# Reading the interface between a minibinder and a DUF5615 protein

The starting design is a 63-residue minibinder that lays two helices against its target, a DUF5615 domain-containing protein from Alphaproteobacteria.

Target sequence: MLRLLLDECLSPTLVARAQARGVDATHVRFLGKAGYQDYNLIDIILAGEYCFVTNNARDFLKLFAEVEWHDGLVIILPQTRLAEQIVLFEAALDFVGGLDHTINRVVEVHSATDIRLSNLPPDELR

Starting design: MSEFELRVEEFTKYLPLVEKAVAEAFDLGDDDALDKSDELAWRYLLARMGGVEISAEEFVRRR

Folding the sequences together gives this model.
Amino acid sequence: MLRLLLDECLSPTLVARAQARGVDATHVRFLGKAGYQDYNLIDIILAGEYCFVTNNARDFLKLFAEVEWHDGLVIILPQTRLAEQIVLFEAALDFVGGLDHTINRVVEVHSATDIRLSNLPPDELR
Amino acid sequence: MSEFELRVEEFTKYLPLVEKAVAEAFDLGDDDALDKSDELAWRYLLARMGGVEISAEEFVRRR
């Protein structure tokens, strides 16, 4: 079951857009975890079985690389105003919704029409 | 249902009300209203959950 957790850098407004599409989503602000250090947040992400959404590729790719099993990482790479962030996020929702699972997958959103899928850790572990 | 889960539900309900109020009060197009509404919708949620009885329109006007 897909459950999204949105990082503090992303607008809580995106949660409303996910909910309108029937996607179970929340934001660190709603969990009272705004301001958490990334290394503390990873435990919450894993325990909650969240597919995590962020625009902080470097920090979270490093953290997820140390994890053998996770429910997915979605990275919205462009730094944009909210209207475009919504477009990128909704494109990500469509892409992720087309996947049979998100386990150990990374979805990199480079634009609404350039979304890339990879595995972390690489496939040899599966 | 936790208090934070209720906040998501109510936020989703309040957000379009605040967006409309912002667009009208500041004579803004949709994109500009979105940008201005993001933090205001959160503050409105907190006010309503704290027991403040105020419409989105009046809340925005007080800003």

On the binder's first helix, F4, R7, V8 and F11 gather around target F30, while T12 and L15 rest on a neighbouring target helix. The second helix is more acidic: binder D32 and D35 pair with target R81, E39 pairs with target R29, and D38 hydrogen-bonds to target S11 and T13.

All structures and binding effects here are computed, with none measured in a lab. Every substitution is in the binder, and each mutant is built on, and compared with, the best design so far.

## Positions outside the contact surface

Binder L46, in the second helix, and R63, at the chain's end, make no steady contact with the target. How do L46Q and R63Q together alter the way the binder recognises it?

Prediction: Recognition improves, and both substitutions are carried forward. Neither glutamine settles against the target, so the contacts don't explain the gain.

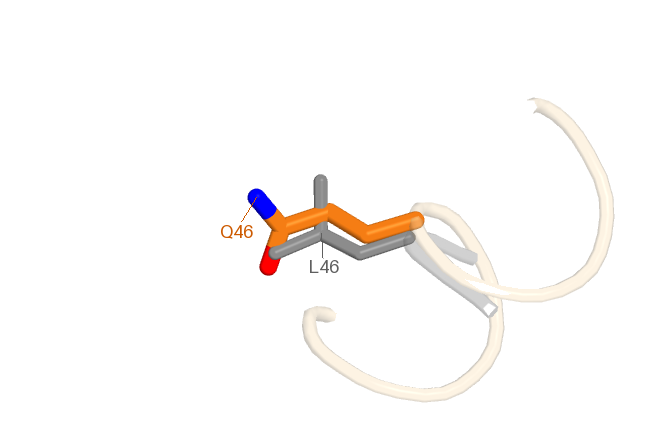
L46Q, with the old side chain in gray and the new one in orange; target residues, blue in these close-ups, are too distant to appear here. Dashes in these pictures mark polar contacts in a single prediction; the text goes by what most predictions agree on, which may be fewer bonds.

Binder E10 sits in the first helix without a regular partner on the target. Is binding better after E10Y, or not?

Prediction: It's worse, and E10 stays. The tyrosine finds no partner in this design either. Giving up a helix-friendly charged residue for an unused ring may be the cost.

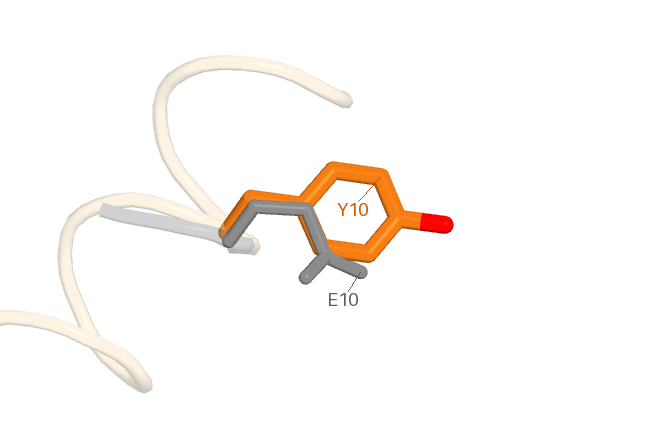
E10Y, with no target residue near enough to draw.

## Around target F30 and the arginines

Binder V8 nestles among target V15, Q19 and F30, while binder D35 forms a salt bridge with target R81 and a hydrogen bond to the backbone of target L82. Do V8F and D35E strengthen the binder's hold?

Prediction: No, binding gets weaker. F8 keeps valine's neighbours, but binder R7 loses target F30. E35 keeps the hydrogen bond and lies against R81 without the salt bridge. Either larger side chain could be a poorer fit.

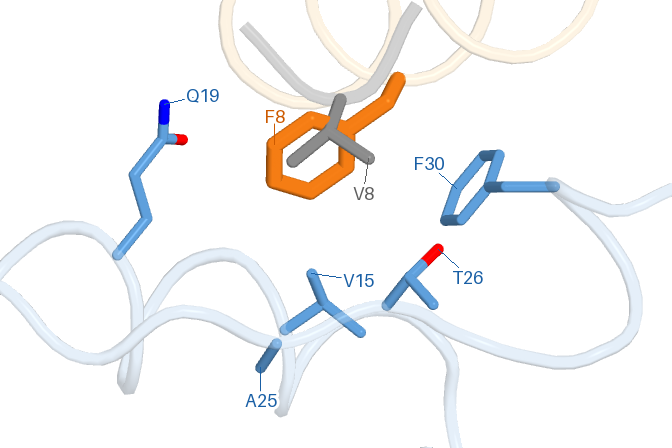
V8F beside target V15, Q19, A25, T26 and F30.

Binder F4, early in the first helix, leans on target F30 and L31. Suppose you are weighing an order for the F4L mutant: does it bind better or worse than the best design so far?

Prediction: Neither, it's about the same, and F4 stays. Leucine reaches the same target residues, although binder L34 loses target L82. The aromatic ring seems dispensable here.

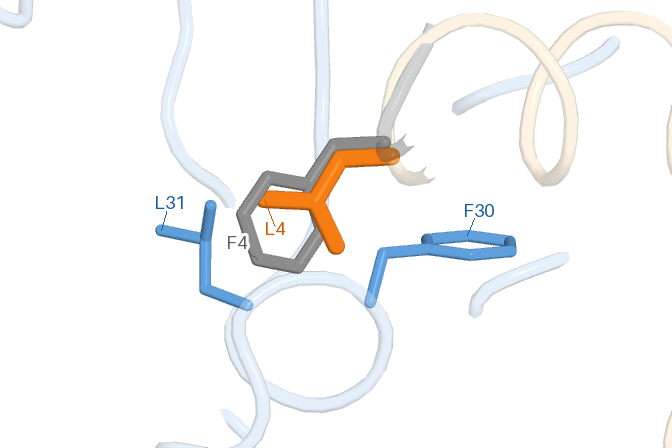
F4L next to target F30 and L31.

In the second helix, binder E39 forms a salt bridge with target R29. What does E39W do to recognition?

Prediction: Recognition worsens, and the mutant cannot be placed reliably on the target. Tryptophan removes a negative charge and adds considerable bulk beside the arginine, and either could be responsible.

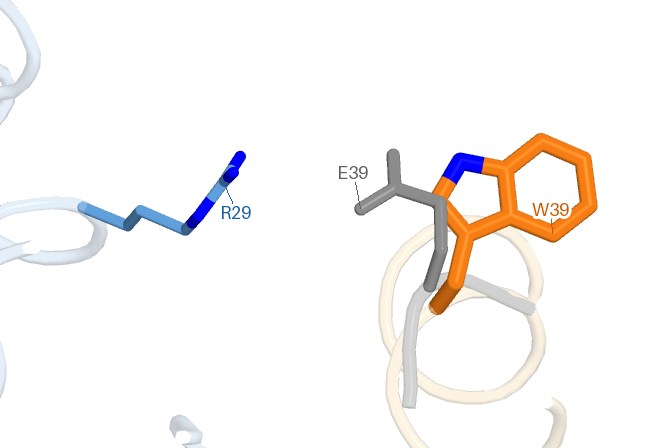
E39W with target R29.

Binder T12 rests on the small side chain of target A16. Does T12M make binding better, or not?

Prediction: No better; it is essentially unchanged, and T12 stays. Methionine keeps A16 and extends to target Q19, but binder V8 loses target V15 and Q19, and binder D35 loses its backbone hydrogen bond. The gain and losses may cancel.

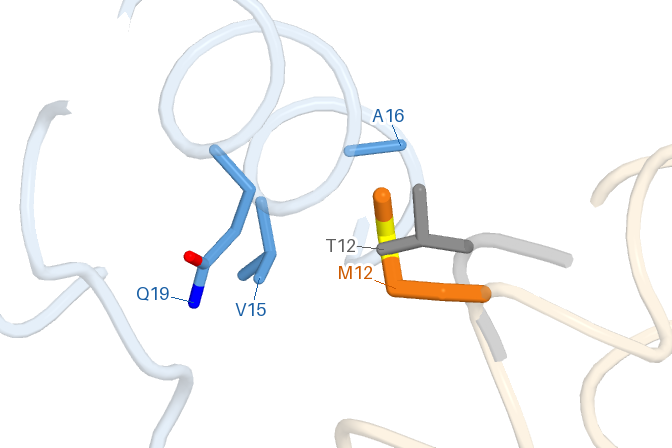
T12M near target V15, A16 and Q19.

## Along the first helix

Binder P16 and K20 lie farther along the first helix, with no lasting target contact. Do P16K and K20A tighten the binder's grip?

Prediction: No, the grip weakens. Neither new residue engages the target. Elsewhere, binder D35 settles against target R81, while binder L34 comes away from target A83 and I86. Replacing a proline can change a helix's bend, so the effect may travel through the binder's fold.

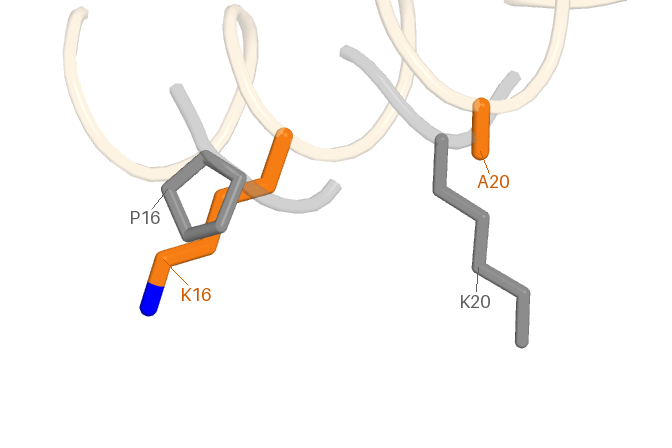
P16K and K20A, with no target residue within drawing distance.

Binder F11 fits against target P12, T13 and F30, and binder D31, on the second helix, touches target A83. If you ordered the mutant with F11M and D31F, should you expect better or worse binding?

Prediction: About the same, so neither is kept. M11 meets target T13, V15 and F30, and F31 stays on A83. Binder T12 gains target Q19, L15 gains target A16, and E19 forms a salt bridge with target R17. Against that, binder D35 loses its hydrogen bond and E39 its salt bridge. Long, flexible methionine appears able to cover for the ring, at least in this pairing.

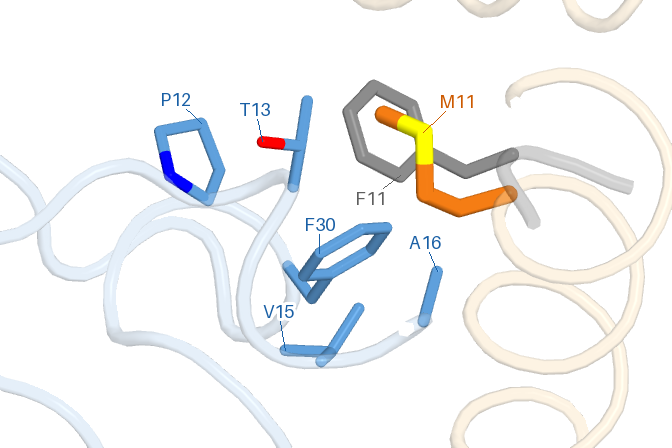
F11M among target P12, T13, V15, A16 and F30.

F11V puts a short, branched side chain in place of that same ring, between target P12, T13 and F30. How does it affect recognition?

Prediction: Recognition becomes far worse, and no dependable bound arrangement emerges. Valine is hydrophobic, but unlike phenylalanine or methionine it is probably too short to span this patch.

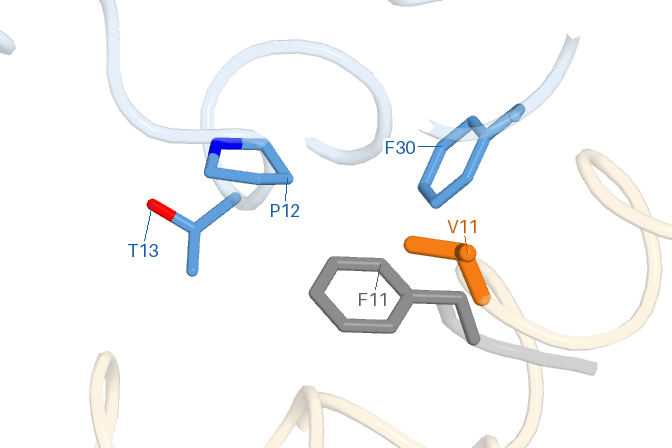
F11V with target P12, T13 and F30.

Binder T12 and D31 each touch a target alanine, A16 and A83 respectively. Is binding better after T12F and D31W, or not?

Prediction: It's much worse, and the binder's position is uncertain. Methionine at 12 and phenylalanine at 31 are tolerated in other mutants, so growth alone is an unlikely explanation. A rigid ring at 12, or a still larger one at 31, may exceed the available room.

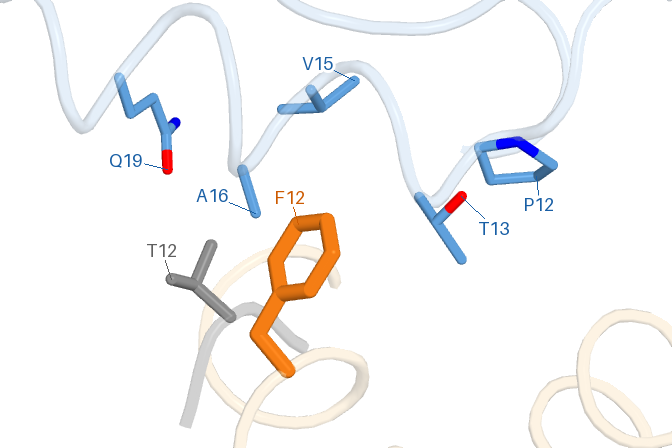
T12F facing target P12, T13, V15, A16 and Q19.

## The acidic face of the second helix

Binder D32 and E39 form salt bridges with target R81 and R29, respectively. Do D32A and E39D strengthen the binder's attachment?

Prediction: No, binding weakens, with no well-defined complex to inspect. Alanine removes a charge and aspartate shortens the reach of another, so either could disturb the pairing with the arginines.

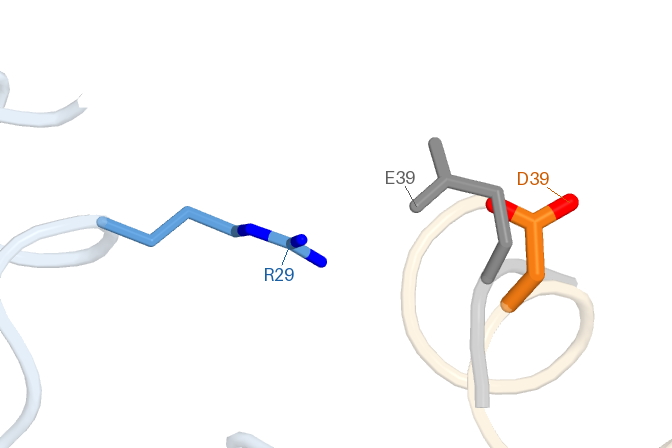
E39D alongside target R29.

D32Y changes only the binder aspartate at 32, a salt-bridge partner of target R81. As a candidate to order, does this mutant bind better or worse than the best design so far?

Prediction: Worse; binding drops, and how the binder sits is unclear. Tyrosine cannot supply the negative charge, which suggests that an acid beside R81 is useful. That also fits the mutant containing D32A.

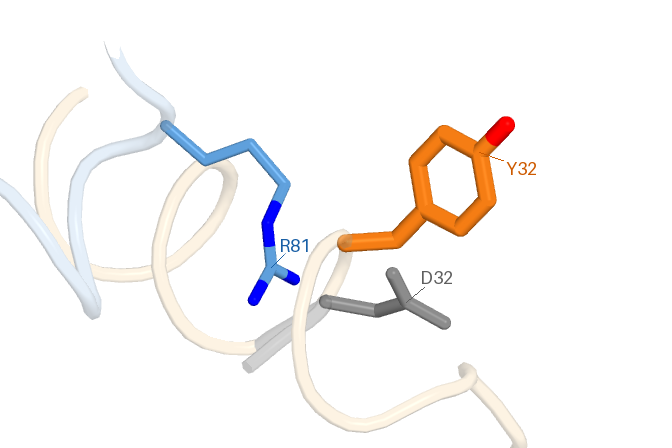
D32Y alongside target R81.

Binder F11 covers target P12, T13 and F30, while binder L34 lies against target L82, A83 and I86. How do F11I and L34N change recognition?

Prediction: Recognition deteriorates sharply, leaving no trustworthy placement. Isoleucine may share valine's lack of reach, and polar asparagine is a doubtful match for a hydrophobic patch. Their effects cannot be separated here.

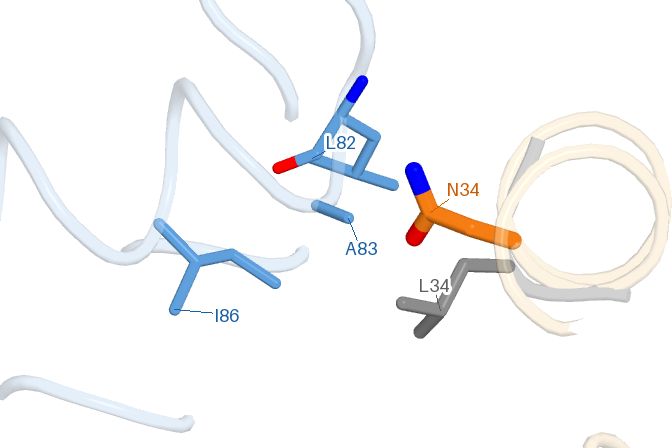
L34N, overlaid on the earlier design's pose, with target L82, A83 and I86.

Binder V8 contacts target V15, Q19 and F30, and binder E39 pairs with target R29. Is binding any better with V8F and E39V?

Prediction: No, it's far worse, and the complex is too uncertain to read contacts from. Both mutants containing V8F fare poorly, which hints at crowding. Valine at 39 could also contribute, since it is uncharged and less suited to a helix than glutamate.

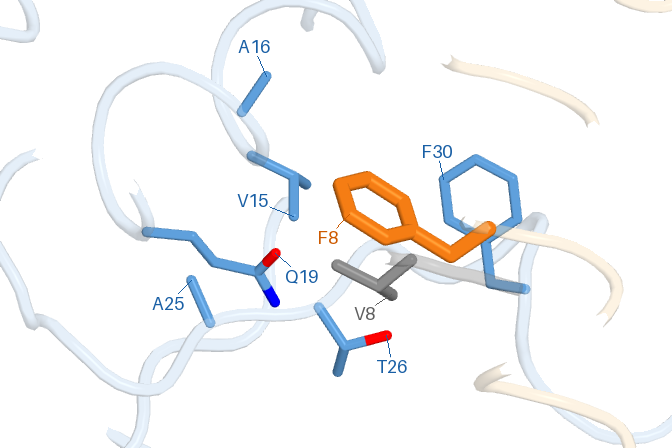
V8F with target V15, A16, Q19, A25, T26 and F30.

Binder D31 touches target A83, while binder D38 hydrogen-bonds to target S11 and T13 and rests against target L82. Do D31E and D38H give a stronger hold?

Prediction: No, the hold is weaker, and the binder has no clear resting place. A compact carboxylate suits serine and threonine hydroxyls, and histidine may spoil that fit, although D31E could share the blame.

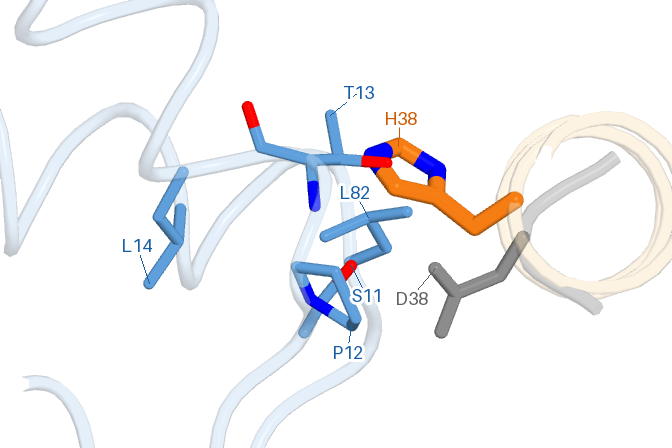
D38H, overlaid on the earlier design's pose, with target S11, P12, T13, L14 and L82.

## The patches at target F30 and L82

F4A trims the binder ring that lies on target F30 and L31 down to a methyl group. If you were choosing which to order, does this mutant bind better or worse than the best design so far?

Prediction: Far better, and F4A is carried forward. A4 touches only target L31, and binder W42 gains target P12. Binder T12 and D31 leave their target alanines, and D35 loses its backbone hydrogen bond. These contacts don't readily explain so large a gain. Since leucine changes little, it may take a much smaller side chain to let the helix settle comfortably.

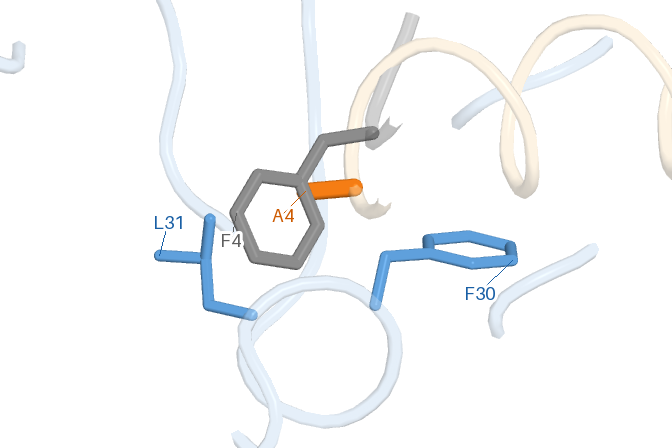
F4A next to target F30 and L31.

In this design, binder L15 touches target T13, and binder D35 keeps its salt bridge with target R81. How does recognition respond to L15A and D35P?

Prediction: It worsens greatly, and no credible bound structure results. Proline removes the charge and tends to disrupt a helix, making it a plausible cause, though the shorter side chain at 15 may matter too.

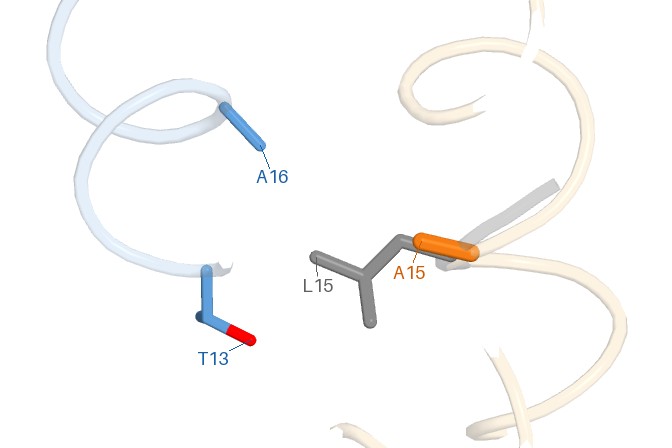
L15A, overlaid on the earlier design's pose, with target T13 and A16.

Binder E10 and K13, both in the first helix, have no consistent target contact. Is binding better after E10Y and K13E, or not?

Prediction: Better, yes, and both are carried forward. The binder shifts, with Y10 lying against target F30 and E13 still free of the target. Binder E3 now hydrogen-bonds to target T26 and touches F30, while binder A4 loses target L31 and V8 loses target V15 and Q19. Contact between the aromatic rings may help. But E10Y alone is predicted to hurt the earlier design, so any benefit seems to depend on F4A, K13E or both.

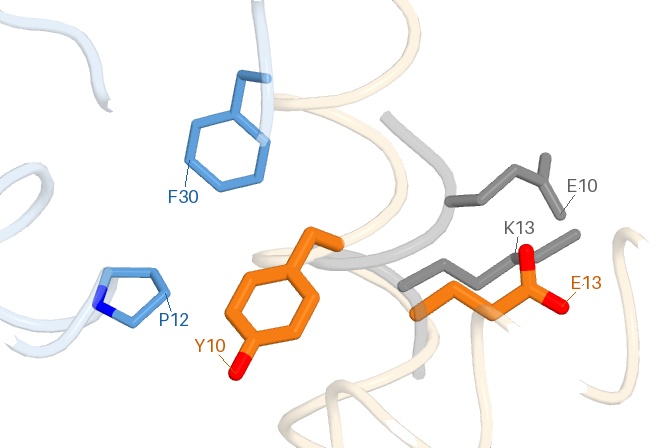
E10Y and K13E, with the old binder overlaid on the new pose, near target P12 and F30.

Binder R7 lies along target F30, and binder L34 now contacts target L82 and A83. Do R7T and L34M strengthen binding?

Prediction: No, binding gets much weaker, and neither is kept. T7 still touches F30, but M34 retains only L82. The binder shifts again: its V8 regains target V15, Q19 and F30, while its E3 loses target T26 and F30. Either original side chain may help maintain the previous orientation.

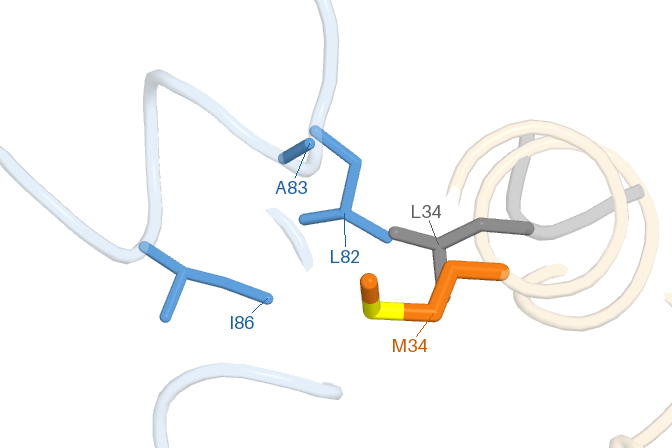
L34M beside target L82, A83 and I86.

## The whole interface

The best design overall carries F4A, E10Y, K13E, L46Q and R63Q. It is predicted to bind far better than the starting design, and its interface is modelled with confidence.

Final design: MSEAELRVEYFTEYLPLVEKAVAEAFDLGDDDALDKSDELAWRYLQARMGGVEISAEEFVRRQ

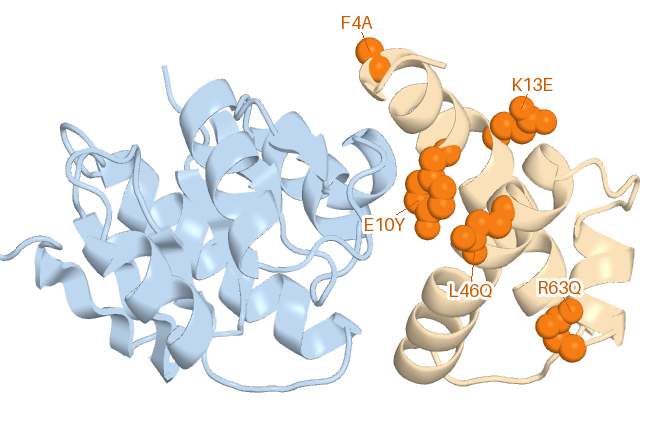
The final complex, with the target in pale blue, the binder in pale orange and side chains that differ from the start as orange spheres.

The predictions favor a binder that surrounds target F30, here with E3, L6, R7, Y10, F11 and W42. Binder position 11 appears to need a hydrophobic side chain with reach: phenylalanine spans from F30 to target P12, T13, V15 and A16, and methionine may be a workable alternative. Position 4 does best with small alanine, and tyrosine at 10 is favored in the company of A4 and E13.

On the second helix, the predictions favor aspartates at 32 and 35 facing target R81, aspartate at 38 facing target S11, and leucine at 34 against target L82 and A83. Of these, only position 32 is tested alone. Binder R7 and E39 also look worth keeping, though E39 has no steady target contact in the final complex.

The changes the predictions discourage are short branched residues at binder position 11, loss of the second helix's acids and, on the evidence of paired substitutions, bulky rings at 8 or 12 and proline at 35.